# Editing a minibinder against a NusA-like factor

The target was the NusA-like transcription termination signal-binding factor from Candidatus Woesearchaeota.

Target sequence: MVAMVKITYTQELMGTMALFDRVTHVSLKDCFEDKNQLLTFVVDAQDIGRAIGKQAVCVKRLEQLLKRKVRVLGFHADVREFVKYVIYPLQVAVIELENGILYLKDEDRKTKSLLIGRNAQNLRNTEATIQRFFPEITEVKVE

Starting binder sequence: MSEEEEKKIKKKMKKAEKKLKKFAKSQKKKIIKEYGISEEEADEFLKQQERVALRIIRRYLIFQIKKGGDPSLYKFEFIELKR

This is the structural model for those sequences.
């Protein structure tokens, strides 16, 4: 019913976790490279502002020290709220959860196209991010 | 959270901590060489990253229990520095 979740940390990722902790002083919920090799930091949603810093100073410093683009992602314990942070800045009109499938519903074709991405890569990336915390979600669908 | 659930987390955390300490020892010489730091600096760096990683792991397990999930579904692996 619910799949095993294998979470792998490299030495490089763990060093990055320590750096994030030092720069932001925000408690990190996770750090990983997403399916597009984008270095992603997950913090509780209420801590996003602190993690980014005034005028994005903390994010800019992290990117300078790591010499790569980073993403800060807000966490929420309700998967319907969490997915809003995962797809940000994109927004959808309706989010529904039914039988382990998370539905992202919107009438705007451009929004739906961006959510899916080329070869569904954005959708699979969103799905994988969701499943790290919510393994009971078997699929994310755009309708 | 029940006594059984707390025991399960404690056991899983103890296991993760043992794996992480073993991994850290195996990586220490590589880290000293890679970053050009002293042994003392490497020890502090490894302690810091271990602390943060264990915090992350514990939060994953606690979250699963709080939402009625099964923390035993989670496997945490540490992969050595490649060079």
């Amino acid at each position: 019913m619910v799949a095993m979740v294998k979470i792998t940390y490299t030495q490089e990722l763990m060093g990055t976790m320590a750096l994030f902790d030092r720069v932001t002083h925000v408690s990190l919920k996770d750090c990983f490279e997403d399916k597009n090799q984008l270095l992603t930091f997950v913090v509780d949603a209420q801590d996003i502002g602190r993690a980014i810093g005034k005028q994005a100073v903390c994010v800019k410093r992290l990117e300078q020290l790591l010499k790569r683009k980073v993403r800060v992602l807000g966490f929420h314990a309700d998967v319907r709220e969490f997915v809003k942070y995962v797809i940000y800045p994109l927004q959808v009109a309706v989010i529904e959860l039914e039988n382990g499938i998370l539905y992202l519903k919107d009438e705007d074709r451009k929004t739906k196209s961006l959510l899916i991405g080329r070869n569904a890569q954005n959708l699979r990336n969103t799905e994988a991010t969701i499943q790290r915390f919510f393994p009971e979600i078997t699929e994310v669908k755009v309708e | 959270m029940s006594e059984e659930e707390e025991k399960k987390i404690k056991k899983k955390m103890k296991k993760a901590e043992k794996k992480l300490k073993k991994f850290a020892k195996s990586q220490k010489k590589k880290i000293i060489k890679e970053y050009g730091i002293s042994e003392e600096e490497a020890d502090e760096f490894l302690k810091q990253q271990e602390r943060v990683a264990l915090r992350i792991i514990r939060r994953y397990l606690i979250f699963q229990i709080k939402k009625g999930g099964d923390p035993s579904l989670y496997k945490f692996e540490f992969i050595e520095l490649k060079r």

All structures, and whether each mutant helped or hurt binding, were predicted by computer and never checked by experiment.

## 1. Positions 49 and 63

The first mutant changed the binder's second helix, with Q to K at position 49 and F to I at position 63. Q49 had hydrogen-bonded to target Q11 and touched M14, while F63 had nestled among target F75, A77, F133 and F134.

Predicted affinity decreased sharply, so the starting design remained the parent sequence, the base for further edits. No reliable binding arrangement emerged. A charge beside target M14 or the loss of a ring from an aromatic patch could have been responsible.

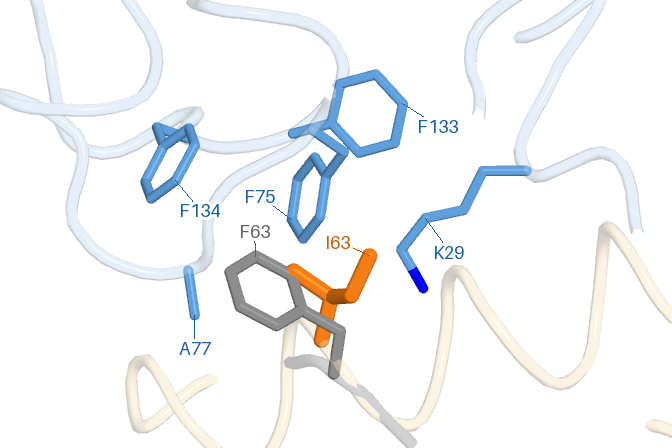
F to I at position 63, overlaid on the parent's pose near target F75, F133 and F134, with the old side chain gray, the new one orange and target residues blue. Here and below, any dashes link polar atoms that lie close in one sampled model; the text goes by what most predictions agree on, which may be fewer bonds.

## 2. Positions 73 and 77

Next came L to P at position 73 and E to N at position 77. Loop residue L73 had touched target V2 and paired backbones with V5. E77, in the binder's strand, had touched target K6 and paired with I7 and Y9.

This mutant scored far below the parent sequence and could not be placed with confidence. Proline lacks a backbone amide hydrogen and asparagine is a poor strand former, so either may have disrupted the pairing.

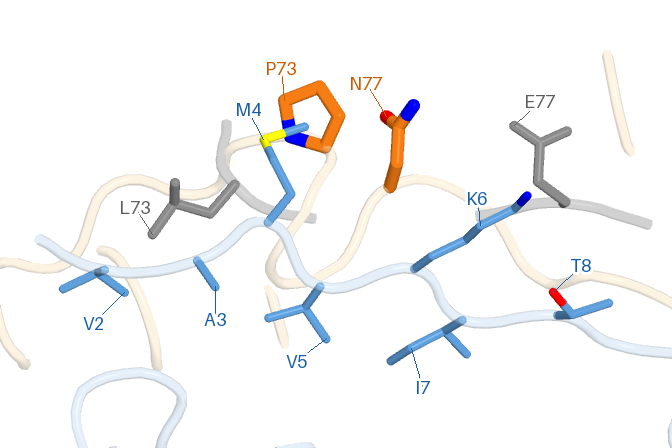
L to P at position 73 and E to N at position 77, overlaid on the parent's pose beside target V2 through T8.

## 3. Positions 57 and 76

I to Y at position 57 was combined with F to M at position 76. Helical I57 had only grazed target Y9, and strand residue F76 had rested on target I7.

A large decrease in predicted affinity followed. Y57 now met target I7 and M76 met target Y9, while the second helix lost contacts with target G15 and A18. The bulkier tyrosine or the missing phenylalanine may have upset how helix and strand fitted together.

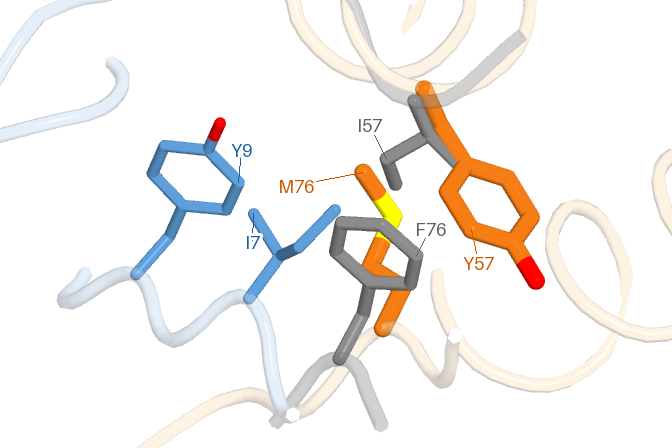
I to Y at position 57 and F to M at position 76, with target I7 and Y9.

## 4. Positions 57 and 77

This mutant carried I to L at position 57, at the edge of target Y9, and E to R at position 77, where glutamate had lain against target K6.

It scored about level with the parent sequence and was not kept. L57 settled against target Y9. R77 preserved the backbone pairing and hydrogen-bonded to target T8, but brought a positive charge near target K6, so gains and costs may have cancelled.

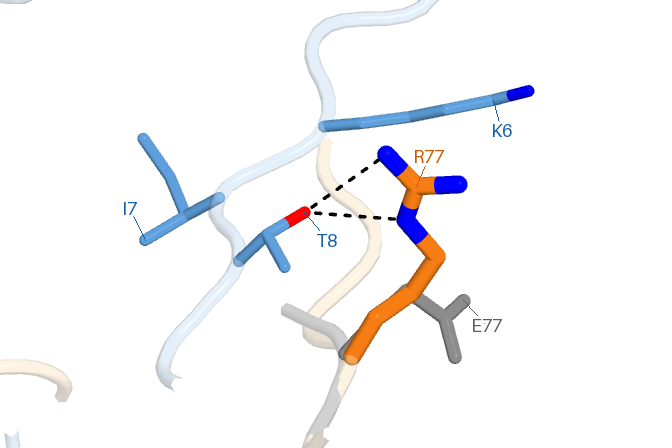
E to R at position 77, beside target K6, I7 and T8.

## 5. Positions 74 and 80

The edits were Y to F at position 74 and E to A at position 80. Strand residue Y74 had touched target V5 and I7 and hydrogen-bonded to the backbone of R132. E80, in a loop, had no lasting target contact.

Predicted affinity increased, and both edits entered the parent sequence. F74 lay against target V5 and P135, A80 brushed target Q11, and binder Y60 switched its hydrogen bond from target D30 to the R132 backbone. A ring without a hydroxyl plausibly suited the nonpolar valine and proline, although neither edit was tested alone.

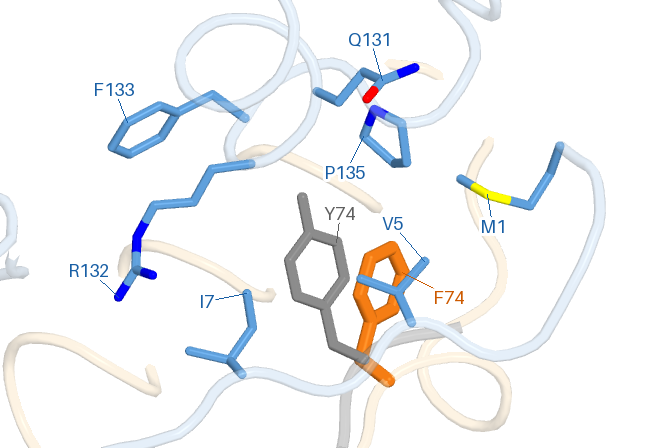
Y to F at position 74, among target V5, I7, R132 and P135.

## 6. Positions 72 and 77

S to N at position 72 accompanied E to F at position 77. Loop residue S72 had skimmed target M4, while E77 had leaned on target K6 and paired with I7 and Y9.

The mutant scored far below the new parent sequence. N72 made no stable contact, and F77 retained only the backbone link to target Y9, suggesting that the strands had come partly unpaired.

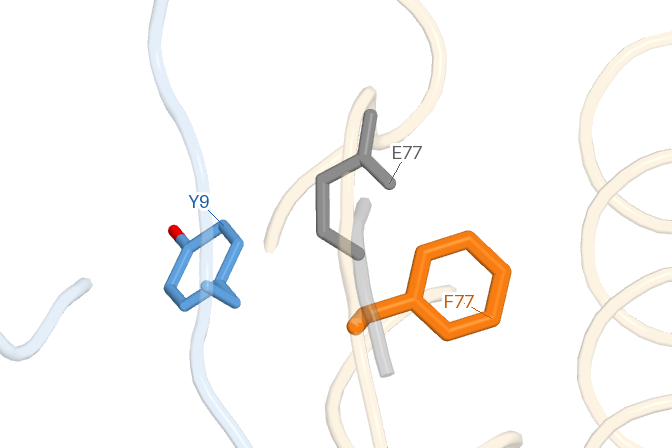
E to F at position 77 near target Y9, with the old binder overlaid on the new pose.

## 7. Positions 49 and 74

Q to L at position 49 replaced the amide bonded to target Q11, and F to V at position 74 replaced the ring against target V5 and P135.

Predicted affinity decreased steeply. L49 still touched target M14 but could not make the hydrogen bond, and V74 hardly reached the target. Binder I31 and L81 also lost touch with target Q11. Both sites probably loosened.

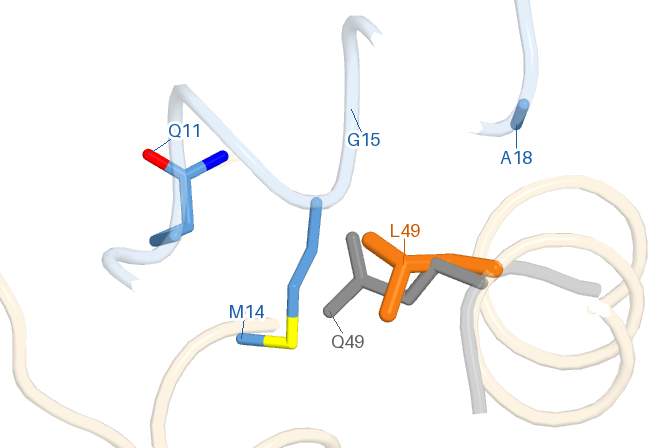
Q to L at position 49, with target Q11, M14, G15 and A18.

## 8. Positions 49 and 60

The second helix received Q to S at position 49 and Y to E at position 60. Q49 had engaged target Q11 and M14, while Y60 had contacted target I7, F133 and the R132 backbone.

The pair scored far below the parent sequence, with no dependable model of the complex. Serine may have been too short to reach target Q11, and glutamate would have put a charge into a largely nonpolar site near acidic target D30.

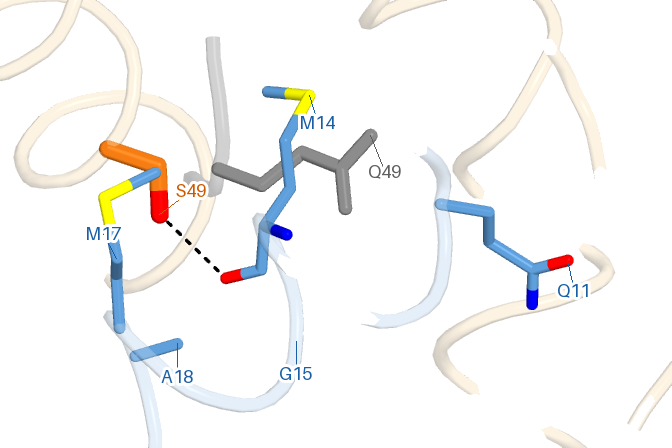
Q to S at position 49, near target Q11, M14 and G15.

## 9. Positions 45 and 53

In the same helix, F to I at position 45 was paired with A to N at position 53. F45 had covered target G15, and A53 had lightly touched target M14 and M17.

Predicted affinity decreased greatly, and the binder's placement became uncertain. Glycine leaves a flat spot on a helix that a ring may cover better than isoleucine, while asparagine may have been too large or polar beside the methionines.

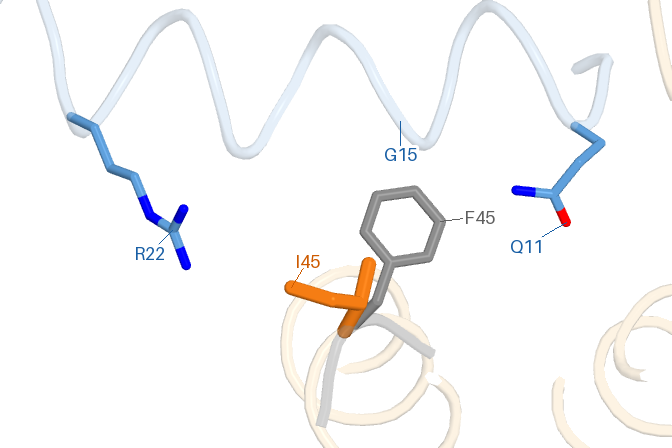
F to I at position 45, overlaid on the parent's pose near target Q11, G15 and R22.

## 10. Positions 73 and 79

This mutant had L to V at position 73 and I to F at position 79. L73 had paired backbones with target V5. Strand residue I79 had paired with target Y9 and Q11, its side chain lying on T8 and T10.

It scored far below the parent sequence, although those backbone bonds survived. V73 gained a contact with target P135, F79 lost target T10, and the second helix lost its contact with target G15 and a hydrogen bond to F133. Branched isoleucine may have fitted the threonines better, though the valine could also have shifted the binder.

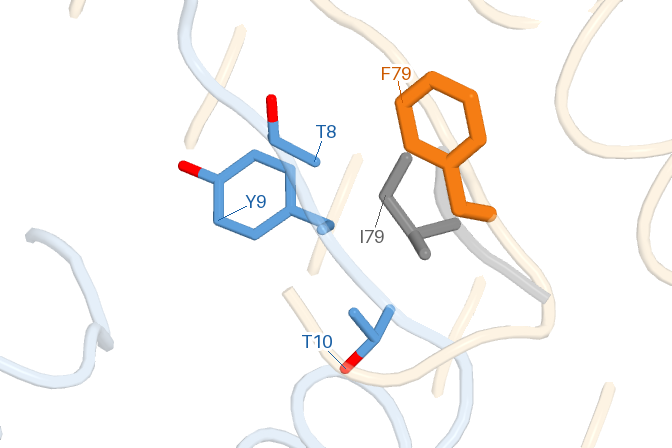
I to F at position 79, alongside target T8, Y9 and T10.

## 11. Positions 16 and 75

A to V at position 16 came with K to D at position 75. A16, in the first helix, had no regular target contact. K75 had touched target M4 and paired backbones with V5 and I7.

The mutant scored above the parent sequence and replaced it. V16 stayed off the interface, and D75 kept the pairing but left target M4. Binder Q49 gained a hydrogen bond to the backbone of target G15, and binder I57 closed on target Y9. A negative charge near target K6 may have helped, as might tighter packing within the binder from valine, but the contacts did not settle this.

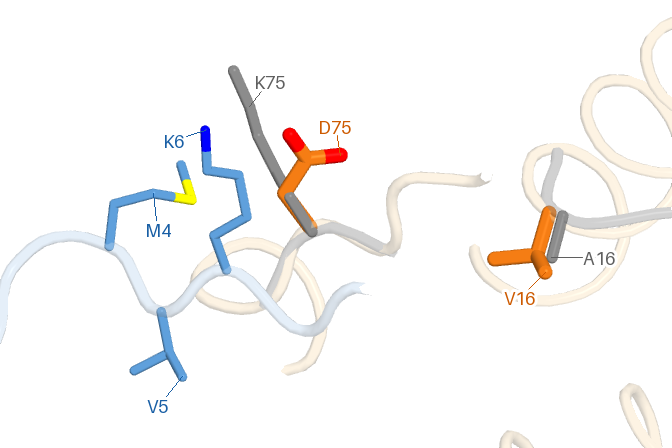
K to D at position 75 and A to V at position 16, with target M4, V5 and K6.

## 12. Positions 52 and 63

The next edits were V to F at position 52 and F to K at position 63. From the second helix, V52 had rested on target M17 and F63 had filled the patch around target F75, F133 and F134.

Predicted affinity decreased by a wide margin, and no trustworthy complex was found. Lysine was probably a poor partner for those rings, and phenylalanine may have crowded target M17.

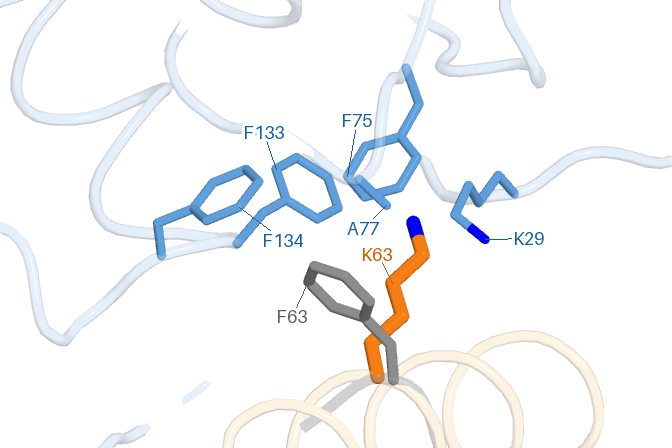
F to K at position 63, overlaid on the parent's pose near target K29, F75, F133 and F134.

## 13. Positions 56 and 63

I to V at position 56 joined F to Y at position 63. Helical I56 had sat against target M17, L28, K29 and D30, and F63 in the target's aromatic patch.

Predicted affinity held roughly steady, and the parent sequence stayed. V56 lost target M17. Y63 gave up target A77 and F134 but kept F75 and F133, hydrogen-bonding to the latter's backbone. Unlike isoleucine or lysine, tyrosine preserved a ring here, which likely explained the tolerance.

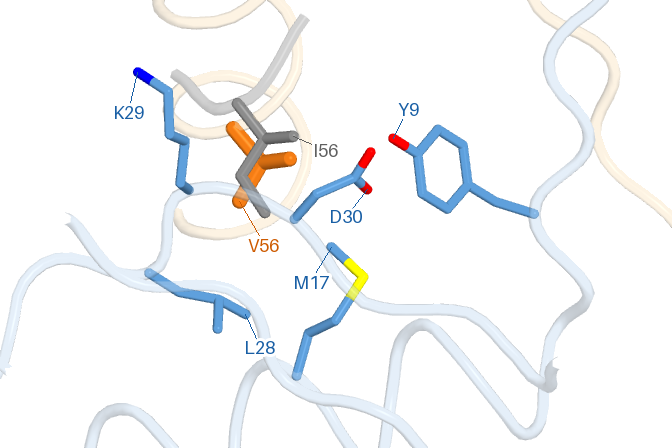
I to V at position 56, facing target M17, L28, K29 and D30.

## 14. Positions 48 and 73

This mutant combined Q to Y at position 48 with L to A at position 73. Helical Q48 had just reached target A18, and L73 had held target V5 through its backbone.

It scored on a par with the parent sequence and was set aside. Y48 spread over target A18, D21 and R22 and hydrogen-bonded to D21, without an evident payoff. A73 kept the backbone bond, suggesting that leucine's side chain was dispensable.

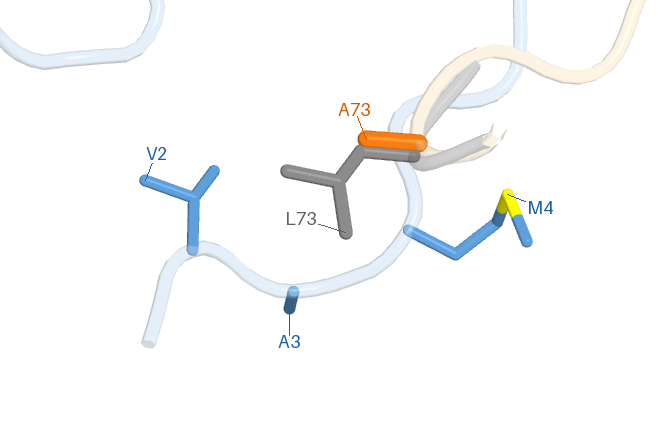
L to A at position 73, near target V2, A3 and M4.

## 15. Positions 48 and 56

Q to Y at position 48 was then tried with I to V at position 56. Glutamine had grazed target A18, and isoleucine had touched target M17 and L28 through D30.

Predicted affinity was essentially unchanged, so neither edit was adopted. Y48 again reached target A18, D21 and R22, and V56 kept all of isoleucine's partners. The contacts did not explain why the broader interface brought no gain.

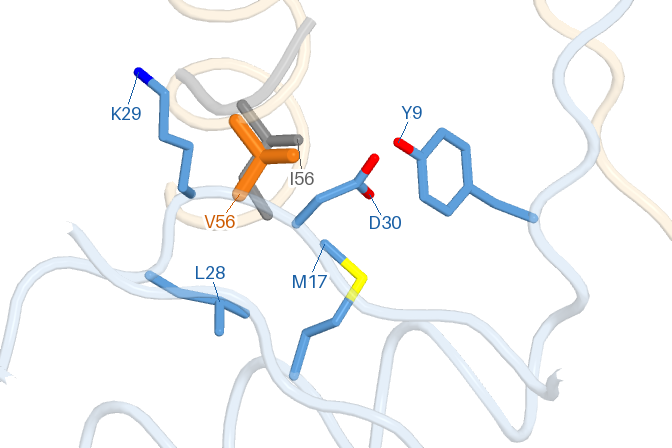
I to V at position 56, with target Y9, M17 and L28 through D30.

## 16. Positions 23 and 74

F to V at position 23 was made alongside F to L at position 74. F23, in the first helix, had pressed on target Q11 and M14, and F74 on target V5 and P135.

The result scored far below the parent sequence. V23 lost steady contact, and binder F45 and Q49 lost their original interactions with target G15, though Q49 still touched it. L74 kept its partners. That pointed toward the shortened side chain at position 23, without clearing the leucine.

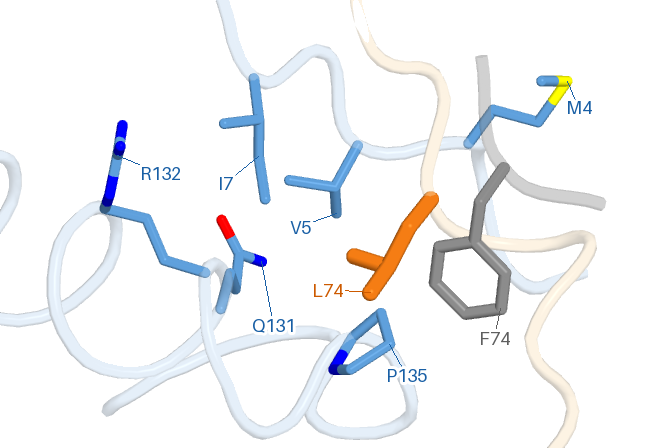
F to L at position 74, among target V5, I7 and P135.

## 17. Positions 3 and 56

E to K at position 3 was paired with I to V at position 56. E3, early in the first helix, had no persistent target contact, while I56 had met target M17 and L28 through D30.

Predicted affinity stayed about the same, and the parent sequence was retained. K3 remained off the interface and V56 kept the same partners, suggesting that a slightly smaller branched side chain sufficed.

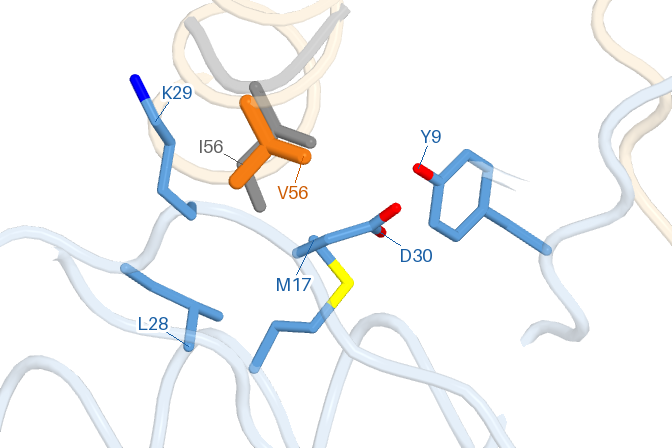
I to V at position 56, beside target M17, L28, K29 and D30.

## What this target wants from a binder

The best design was mutant 11, which scored above the start. It carried A to V at position 16, Y to F at position 74, K to D at position 75 and E to A at position 80.

Final binder sequence: MSEEEEKKIKKKMKKVEKKLKKFAKSQKKKIIKEYGISEEEADEFLKQQERVALRIIRRYLIFQIKKGGDPSLFDFEFIALKR

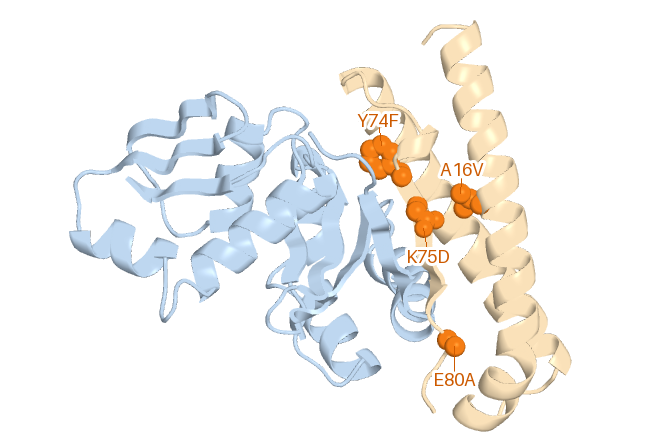
The final complex, with the target pale blue, the binder pale orange and side chains that differ from the start as orange spheres.

Because edits came in pairs, preferences at single positions remained inferences. The predictions favored unbroken backbone pairing between binder positions 73 to 79 and target V5 to Q11. That stretch did best with phenylalanine at 74 against target V5 and P135, aspartate at 75, phenylalanine at 76 on target I7 and isoleucine at 79 over target T8 and T10.

On the binder's helices, they favored rings at 23 against target M14, at 45 over target G15, and at 60 and 63 around target F133. They also favored glutamine at 49 to hydrogen-bond with target Q11, and compact nonpolar side chains at 52, 53, 56 and 57.

The predictions argued against removing those rings or that glutamine, putting charge at binder positions 60 or 63, crowding the helix face, or risking the strand pairing with proline at 73 or asparagine or phenylalanine at 77.